Student: The site on this blue light sensor protein from Brevundimonas combines a greasy helix face with exposed backbone and a few positive charges. How can a 77-residue minibinder cover the hydrophobic parts while satisfying the polar ones?

The target is: MGRLHRVLYASTATATTDSLLGVATILGESQRNNAQRDLTGALVAHRGQFIQVIEGPEEAIDGLLERLGRDPRHRDIRVLDRVQVERRSFEAWSMASAKVTPSVAPLLDRVVDGLGACPKETIEALRVAVT

The starting binder is: SEEEEAEEEMERELERALRRSRRDVREARREGDPEAVWDIMINYIASMLNIYAKYGRLDDFDYEEFLDEDVEELLSQ

Structure prediction before any mutation:
């Protein structure tokens, strides 16, 4: 039985002179692979971390998290929330392409600072950021 | 043709993304915020990939050419 899960997680992007190519490659792979694996959601880069919400079939979410844990290009992967949901909140997987607004920044700051996520509010901040 | 119109529209979107990102870099530099410049570069990469994906051209994205040309242009102000 394919159940829908939603996971909120953060990770640290490796930053070096050569890491911009690596980051671009990771983001491009994510865009392609998430579409192919029926994963929807949002990604925001904030203060050197990637903060994401991902929705999809449980098996696809399990596979995603397993691959992330084995990928040396990602560090400090922190799963902040994971729940079963009855329907999706995102129609596609999107990356934020604009500067984080002052209304969103404080929620993302809490995630980066390790101050305990407010999952529902953080997920809404990610939705606003990719709109 | 429809293909030519889509390519022109995509090119305009890419140009707008670059202009926005260059403006953001100028602002971040005036404020003395180098950490913000890194976020802006990531947002620009995201814009490019979003646009390529929107037009079905994600497999055509050349990561090394992007770094050699587009990022240098972004930071050259």
């Amino acid at each position: 039985m394919g159940r829908l899960h939603r996971v909120l997680y953060a990770s640290t992007a490796t930053a070096t002179t050569d890491s911009l190519l690596g980051v671009a490659t990771i983001l491009g792979e994510s865009q392609r692979n998430n579409a192919q694996r029926d994963l929807t959601g949002a990604l925001v880069a904030h203060r050197g971390q990637f903060i994401q919400v991902i929705e999809g079939p449980e098996e696809a979410i399990d596979g995603l998290l397993e691959r992330l844990g084995r990928d040396p290009r990602h560090r400090d992967i922190r799963v902040l929330d994971r729940v079963q949901v009855e329907r999706r909140s995102f129609e596609a997987w999107s990356m934020a392409s604009a500067k984080v607004t002052p209304s969103v920044a404080p929620l993302l700051d809490r995630v980066v600072d390790g101050l305990g996520a407010c999952p529902k509010e953080t997920i809404e901040a990610l939705r606003v950021a990719v709109t | 043709s429809e293909e030519e119109e889509a390519e022109e529209e995509m090119e305009r979107e890419l140009e707008r993304a670059l202009r926005r990102s260059r403006r953001d870099v100028r602002e971040a530099r005036r404020e003395g915020d180098p950490e913000a410049v890194w976020d802006i570069m990531i947002n620009y990469i995201a814009s490019m990939l979003n646009i390529y994906a929107k037009y079905g051209r994600l497999d055509d994205f050349d990561y090394e050419e992007f770094l050699d040309e587009d990022v240098e242009e972004l930071l050259s102000q």

Tutor: Mostly through its second helix and the stretch that follows, which we can examine by mutation. Every structure and binding effect here is computed rather than measured. Mutations are always in the binder, and each trial is compared with the working design, the best one so far.

Student: The first trial is D39H. The aspartate rests against target H46 and hydrogen-bonds to the backbone of R47. What happens?

Tutor: It ranks worse. Histidine only grazes target A45 and R47, and the hydrogen bond is gone. A short carboxylate probably suits this backbone better than a ring does.

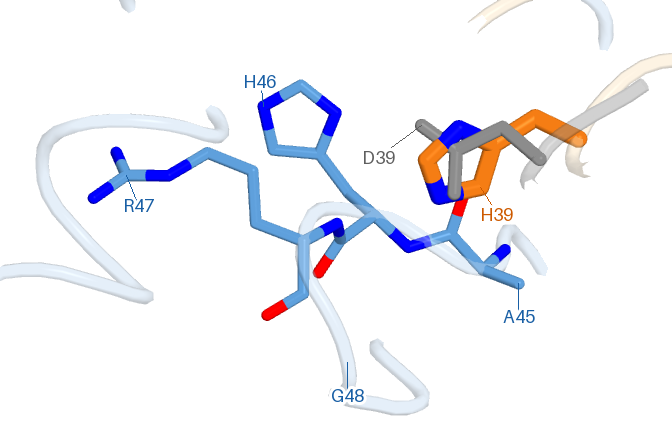
D39H near target A45, H46 and R47, with the old side chain gray, the new one orange and target residues blue. The close-ups each come from a single predicted structure, whose polar contacts are dashed; the text follows the consensus of the predictions, so the two can differ.

Student: What about Y63H+L67I? The tyrosine covers target L21, A24 and T25, and the leucine meets L20 and L21.

Tutor: The pair scores below the working design. Histidine hydrogen-bonds to target A24's backbone and reaches G28 but leaves L21, while isoleucine adds A24. A polar ring may suit this greasy face poorly, though either mutation could be responsible.

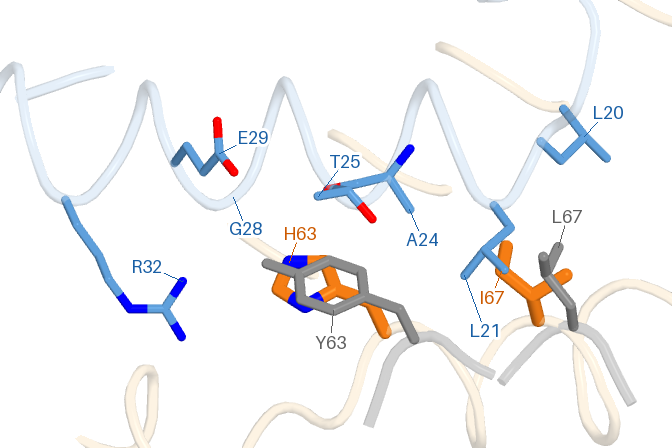
Y63H+L67I beside target L20, L21, A24, T25 and G28.

Student: L49N changes a helix 2 leucine that lies on target L27, G28 and M95.

Tutor: That is predicted to be damaging. Asparagine loses this packing and merely brushes target Q31. Glycine leaves room on a helix surface, and a leucine likely fills it better than a polar amide.

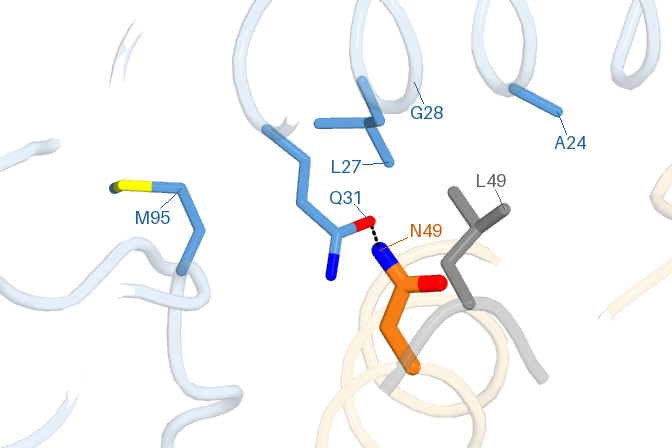
L49N with target L27, G28, Q31 and M95.

Student: And R20E+W38A+N50A? The arginine has no steady partner, the tryptophan packs against target A15, L20 and V23, and the asparagine hydrogen-bonds to M95's backbone.

Tutor: It ranks far better and becomes the working design. Binder E20 sits loosely near target K99, A38 has no lasting contact, and A50 lightly touches the W93 region. Binder I42 gains target F50, and binder N43 moves its hydrogen bond from A98's backbone to A45's. Shedding bulk may let helix 2 settle differently, and glutamate may suit the nearby lysine, but no mutation can be credited alone.

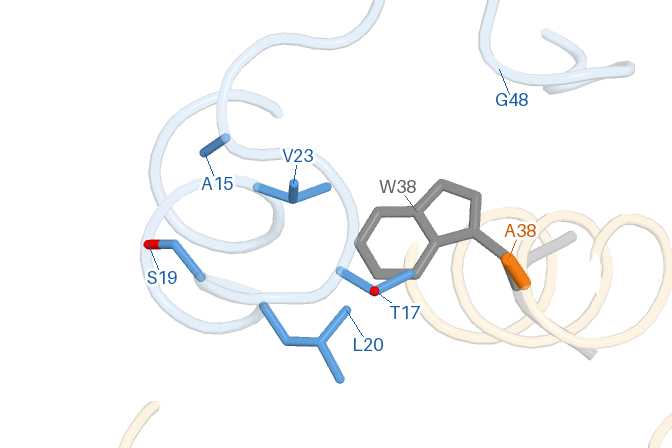
W38A near target A15, L20 and V23.

Student: Next is E13L+I42V. The glutamate makes no steady contact, and the isoleucine sits on target A45 and F50.

Tutor: This is predicted to be advantageous, so both are carried forward. Valine keeps the same partners, leucine skims target W93, and binder K54 gains a hydrogen bond to target A92's backbone. A slightly closer fit is plausible, but the cause is not isolated.

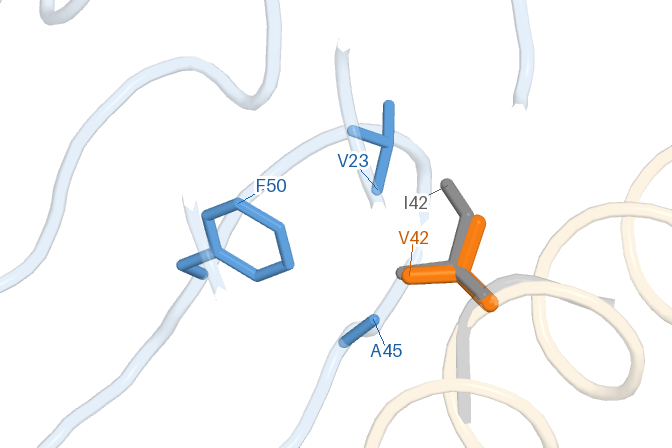
I42V with target V23, A45 and F50.

Student: How does D24K+D59P fare? These aspartates form salt bridges with target K99 and R32, respectively.

Tutor: It scores far below the working design. Both bridges vanish: the lysine finds no steady partner, and proline hardly reaches R32. The likely cost is lost charge pairing, perhaps compounded by proline constraining the loop.

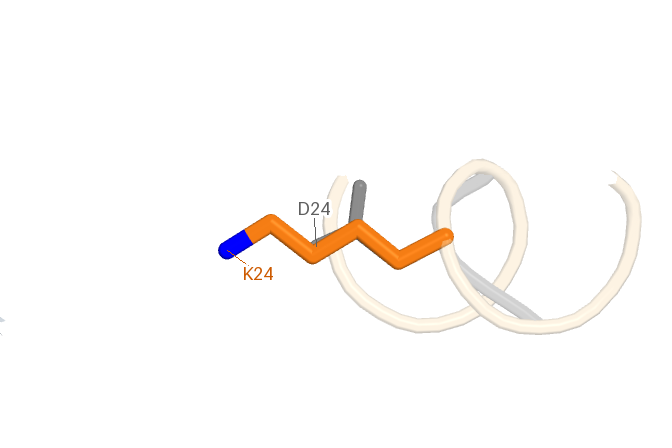
D24K, with the old binder laid onto the new pose and no target residue close enough to draw.

Student: Consider N43I+L58D. The asparagine packs on target A45 and has hydrogen bonds with A45 and S97, while the leucine lies along Q31 and R32.

Tutor: The result ranks far worse. Isoleucine contacts target L43, V44 and A45, but the hydrogen bonds are lost, and aspartate scarcely meets R32. Covering a strand's polar backbone without a partner is probably costly, as may be losing leucine's contact with the carbon chains of Q31 and R32.

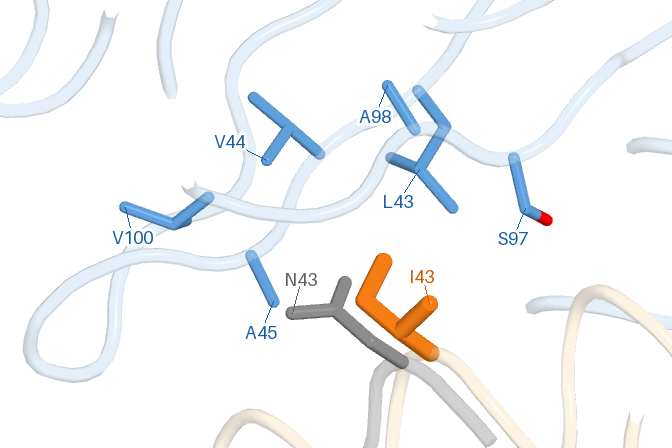
N43I beside target L43, V44, A45 and S97.

Student: What of L13F+D24G+L67Y? Binder L13 skims target W93, D24 pairs with K99, and L67 touches L20 and L21.

Tutor: Together they are predicted to be damaging. Phenylalanine only brushes target W93 and T131, glycine loses the salt bridge, and tyrosine retains just L20. The larger rings seem to add little, and glycine may also loosen helix 1.

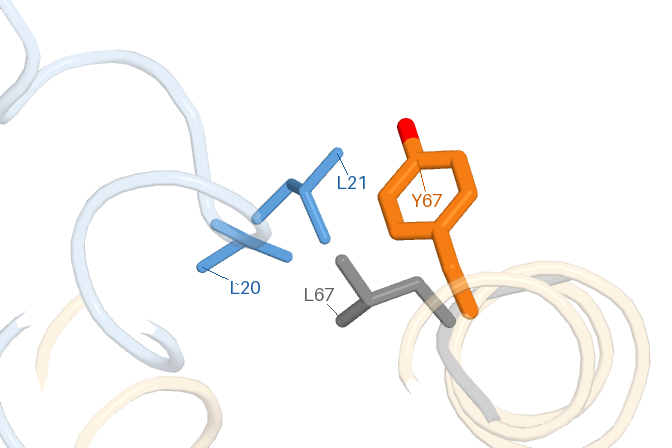
L67Y next to target L20 and L21.

Student: Then Y63V+L67A, where the tyrosine covers target L21, A24 and T25, and the leucine covers L20 and L21?

Tutor: It is predicted to be tolerated, ranking about level, and the working design stays. Valine holds target L21 and A24, alanine barely reaches L21, and binder V71 picks up target L20. Neighbours can apparently share the job of covering this patch.

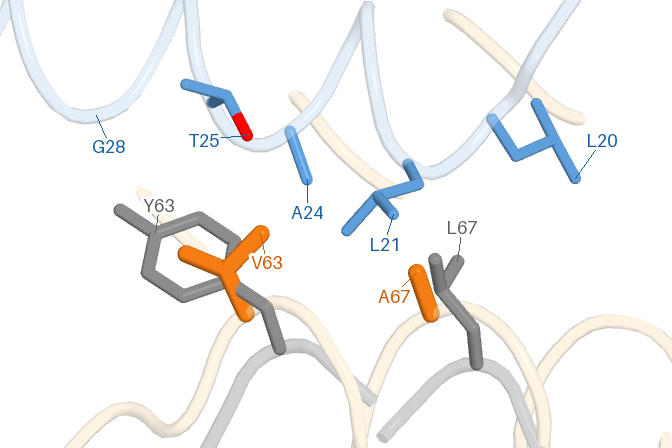
Y63V+L67A against target L20, L21, A24 and T25.

Student: D24L+A50D alters the partner of target K99 and an alanine that now rests on target W93.

Tutor: That ranks far worse. Leucine has no steady contact, aspartate only grazes target W93 and its surroundings, and binder I51 loses W93 too. Giving up a salt bridge and pushing a charge toward a tryptophan could both contribute.

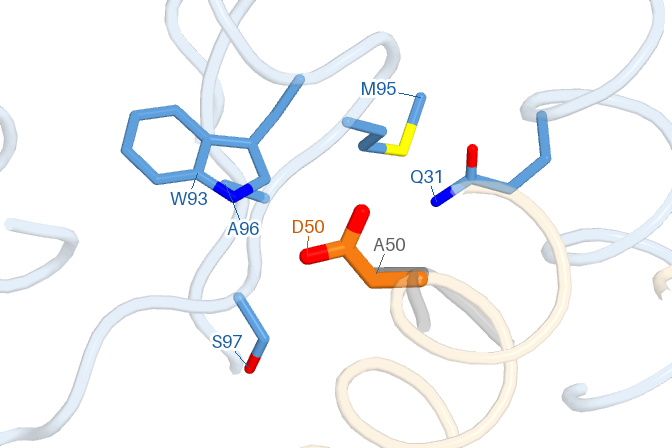
D24L+A50D, shown at binder position 50 with target Q31, W93, M95 and S97.

Student: What does E65G do? This loop glutamate has no steady contact with the target.

Tutor: It scores above the working design and is kept. Glycine has no partner either, but binder F66 now packs against target L21 and A24, while binder L67 gives up L21. Binder R23 also no longer lies close to the like charge of target K99. Glycine's backbone freedom may help the phenylalanine reach the hydrophobic face.

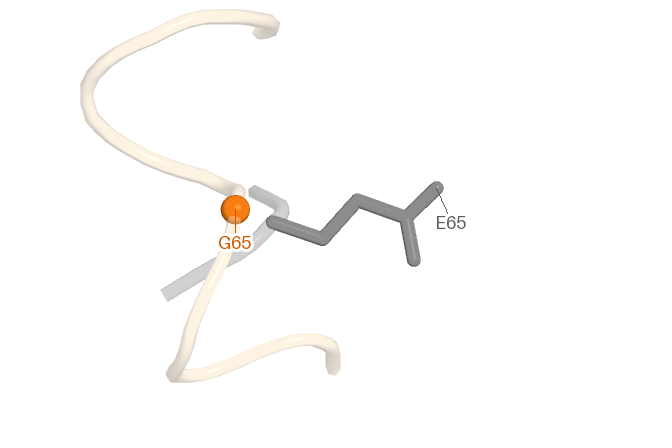
E65G, with no target residue close enough to draw.

Student: And D24E+S47G+F66M? The aspartate pairs with target K99, the serine brushes S97, and the phenylalanine lies on L21 and A24.

Tutor: The ranking is essentially unchanged, so these are not adopted. Glutamate preserves the salt bridge, glycine stays near target S97, and methionine makes a backbone-to-backbone hydrogen bond with target L21. Either acid seems able to serve at position 24.

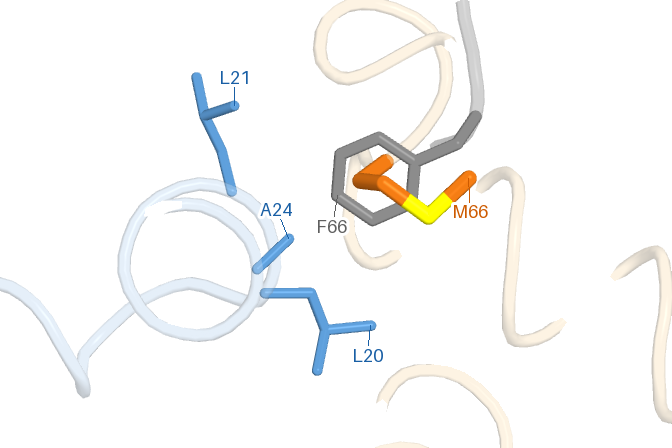
F66M near target L20, L21 and A24.

Student: In E20R+L58E, the glutamate starts at the fringe of target K99, and the leucine lies against Q31 and R32. How does that go?

Tutor: It ranks worse. Arginine presses against K99, bringing like charges together, and the new glutamate makes only glancing contact with R32. As with L58D, an acid forms no salt bridge here, which suggests that this position is better used for packing.

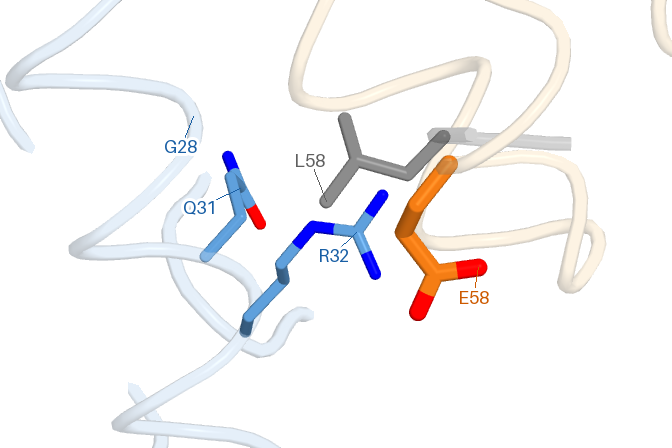
L58E with target G28, Q31 and R32.

Student: Take E20R+A50Y+A53M. The glutamate is loosely near target K99, and the alanines touch W93 and Q31, respectively.

Tutor: This is predicted to be very damaging. Tyrosine spreads across target W93 through A96, methionine keeps Q31, and arginine has no steady partner. Yet binder D24, I51 and K54 lose their links to target K99, W93 and A92. The added bulk may disturb how the helix sits.

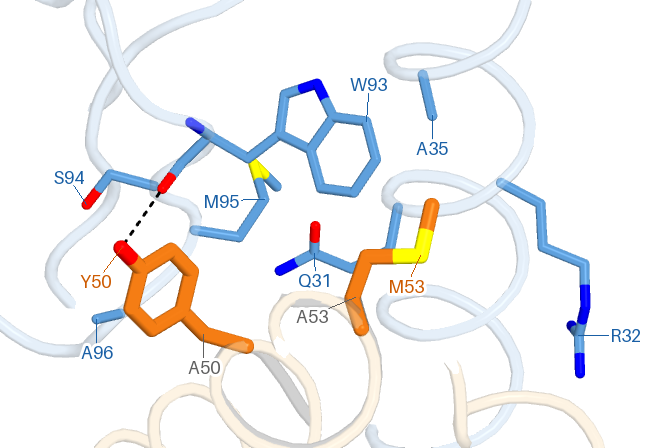
A50Y+A53M beside target Q31, W93, S94, M95 and A96.

Student: How about E20L+I45V, changing that same glutamate near target K99 and an isoleucine on target L20 and A24?

Tutor: The pair scores about level and is not retained. Leucine remains at the edge of K99, valine keeps both partners, and binder F66 and V71 gain target L20. A negative charge at binder position 20 therefore looks optional.

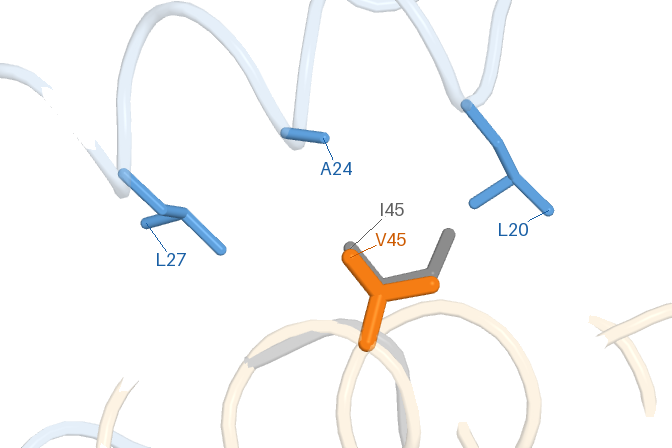
I45V with target L20, A24 and L27.

Student: Next comes S47Y+L49S+L67E. The serine grazes target S97, L49 covers A24, L27 and G28, and L67 meets L20.

Tutor: The combination scores below the working design. Tyrosine packs on target S97 and hydrogen-bonds to T131, serine hydrogen-bonds to Q31, and glutamate just brushes L21. The new bonds probably cannot repay the lost leucine packing, in line with L49N.

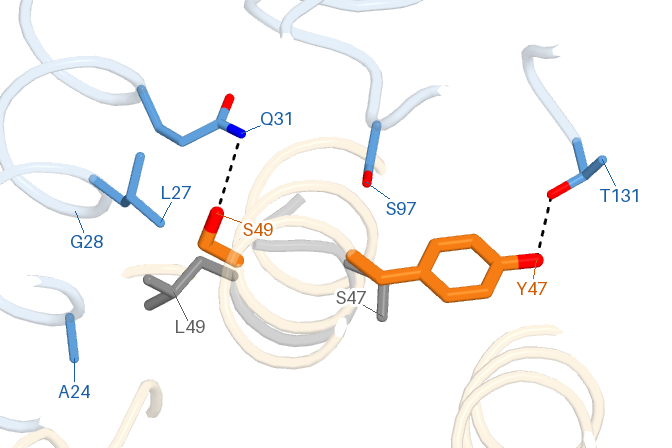
L49S and S47Y with target A24, L27, G28, Q31, S97 and T131.

Student: What about S47A+L67I, at the serine near target S97 and the leucine on target L20?

Tutor: It ranks worse. Alanine still skims S97, and isoleucine touches L20 and L21, but binder Y63 loses target L21 and binder F66 loses L21 and A24. Isoleucine's branching may unsettle its neighbours, although it is never tested alone.

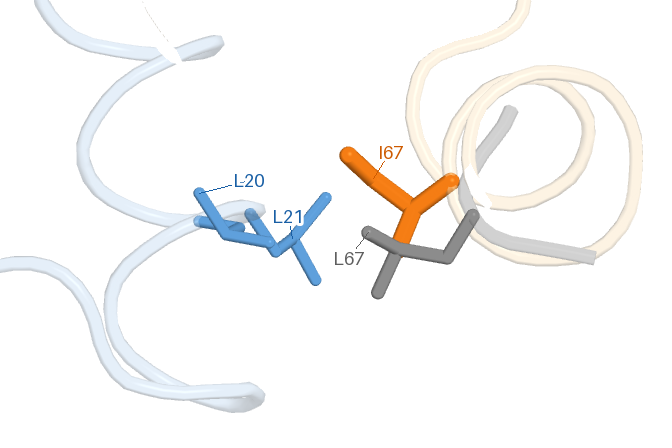
L67I against target L20 and L21.

Student: And I45F, replacing the isoleucine on target L20 and A24?

Tutor: That is predicted to be damaging. Phenylalanine keeps only L20, and binder F66 also loses target A24. Since valine is tolerated alongside E20L, the ring is probably too bulky for this spot.

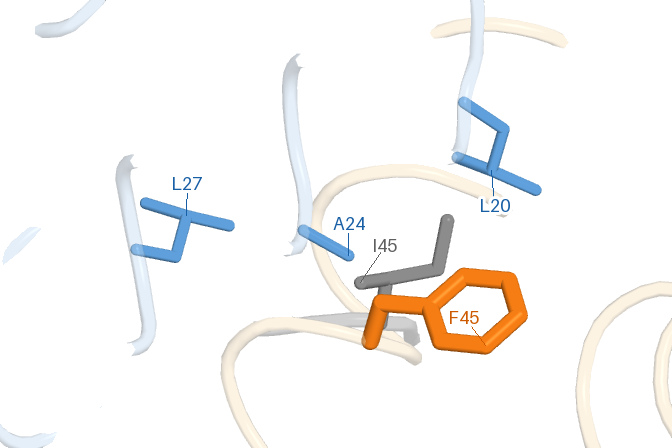
I45F with target L20, A24 and L27.

Student: Which design comes out best overall?

Tutor: The one carrying E13L+R20E+W38A+I42V+N50A+E65G, which ranks far better than the start and has a confidently predicted interface.

Its sequence is: SEEEEAEEEMERLLERALRESRRDVREARREGDPEAVADIMVNYIASMLAIYAKYGRLDDFDYEGFLDEDVEELLSQ

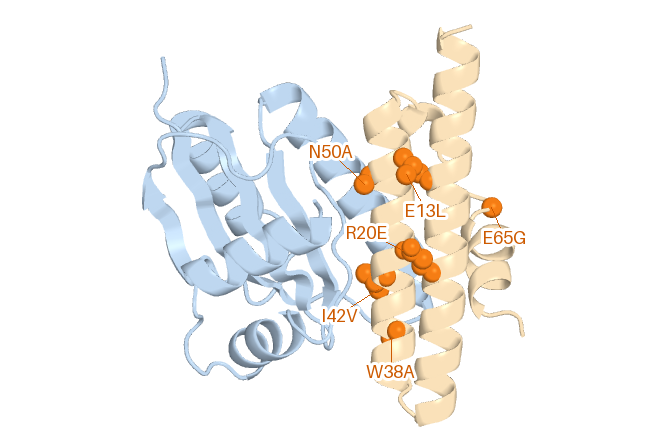
The final complex, with the target pale blue, the binder pale orange and the side chains that differ from the start as orange spheres.

Student: So what does this target want from a binder?

Tutor: The predictions favor moderately sized hydrophobic side chains along helix 2: binder V42 on target A45 and F50, isoleucine or valine at 45 on target L20 and A24, and L49 across target A24, L27 and G28. Binder A50, I51 and K54 meet target W93, and binder L58 lies along Q31 and R32. Binder Y63, F66 and L67 share the target's L20 to T25 face, apparently helped by glycine at 65.

Around that packing, they favor binder D39 and N43 hydrogen-bonding to the target backbone at R47 and A45, an acid at 24 for target K99, and D59 for target R32. They disfavor polar residues at binder position 49 and a bulky ring at 45. Less certainly, because these come from combined mutations, they argue against tryptophan at 38, charge or bulk at 50, acids at 58, and positive charges facing target K99.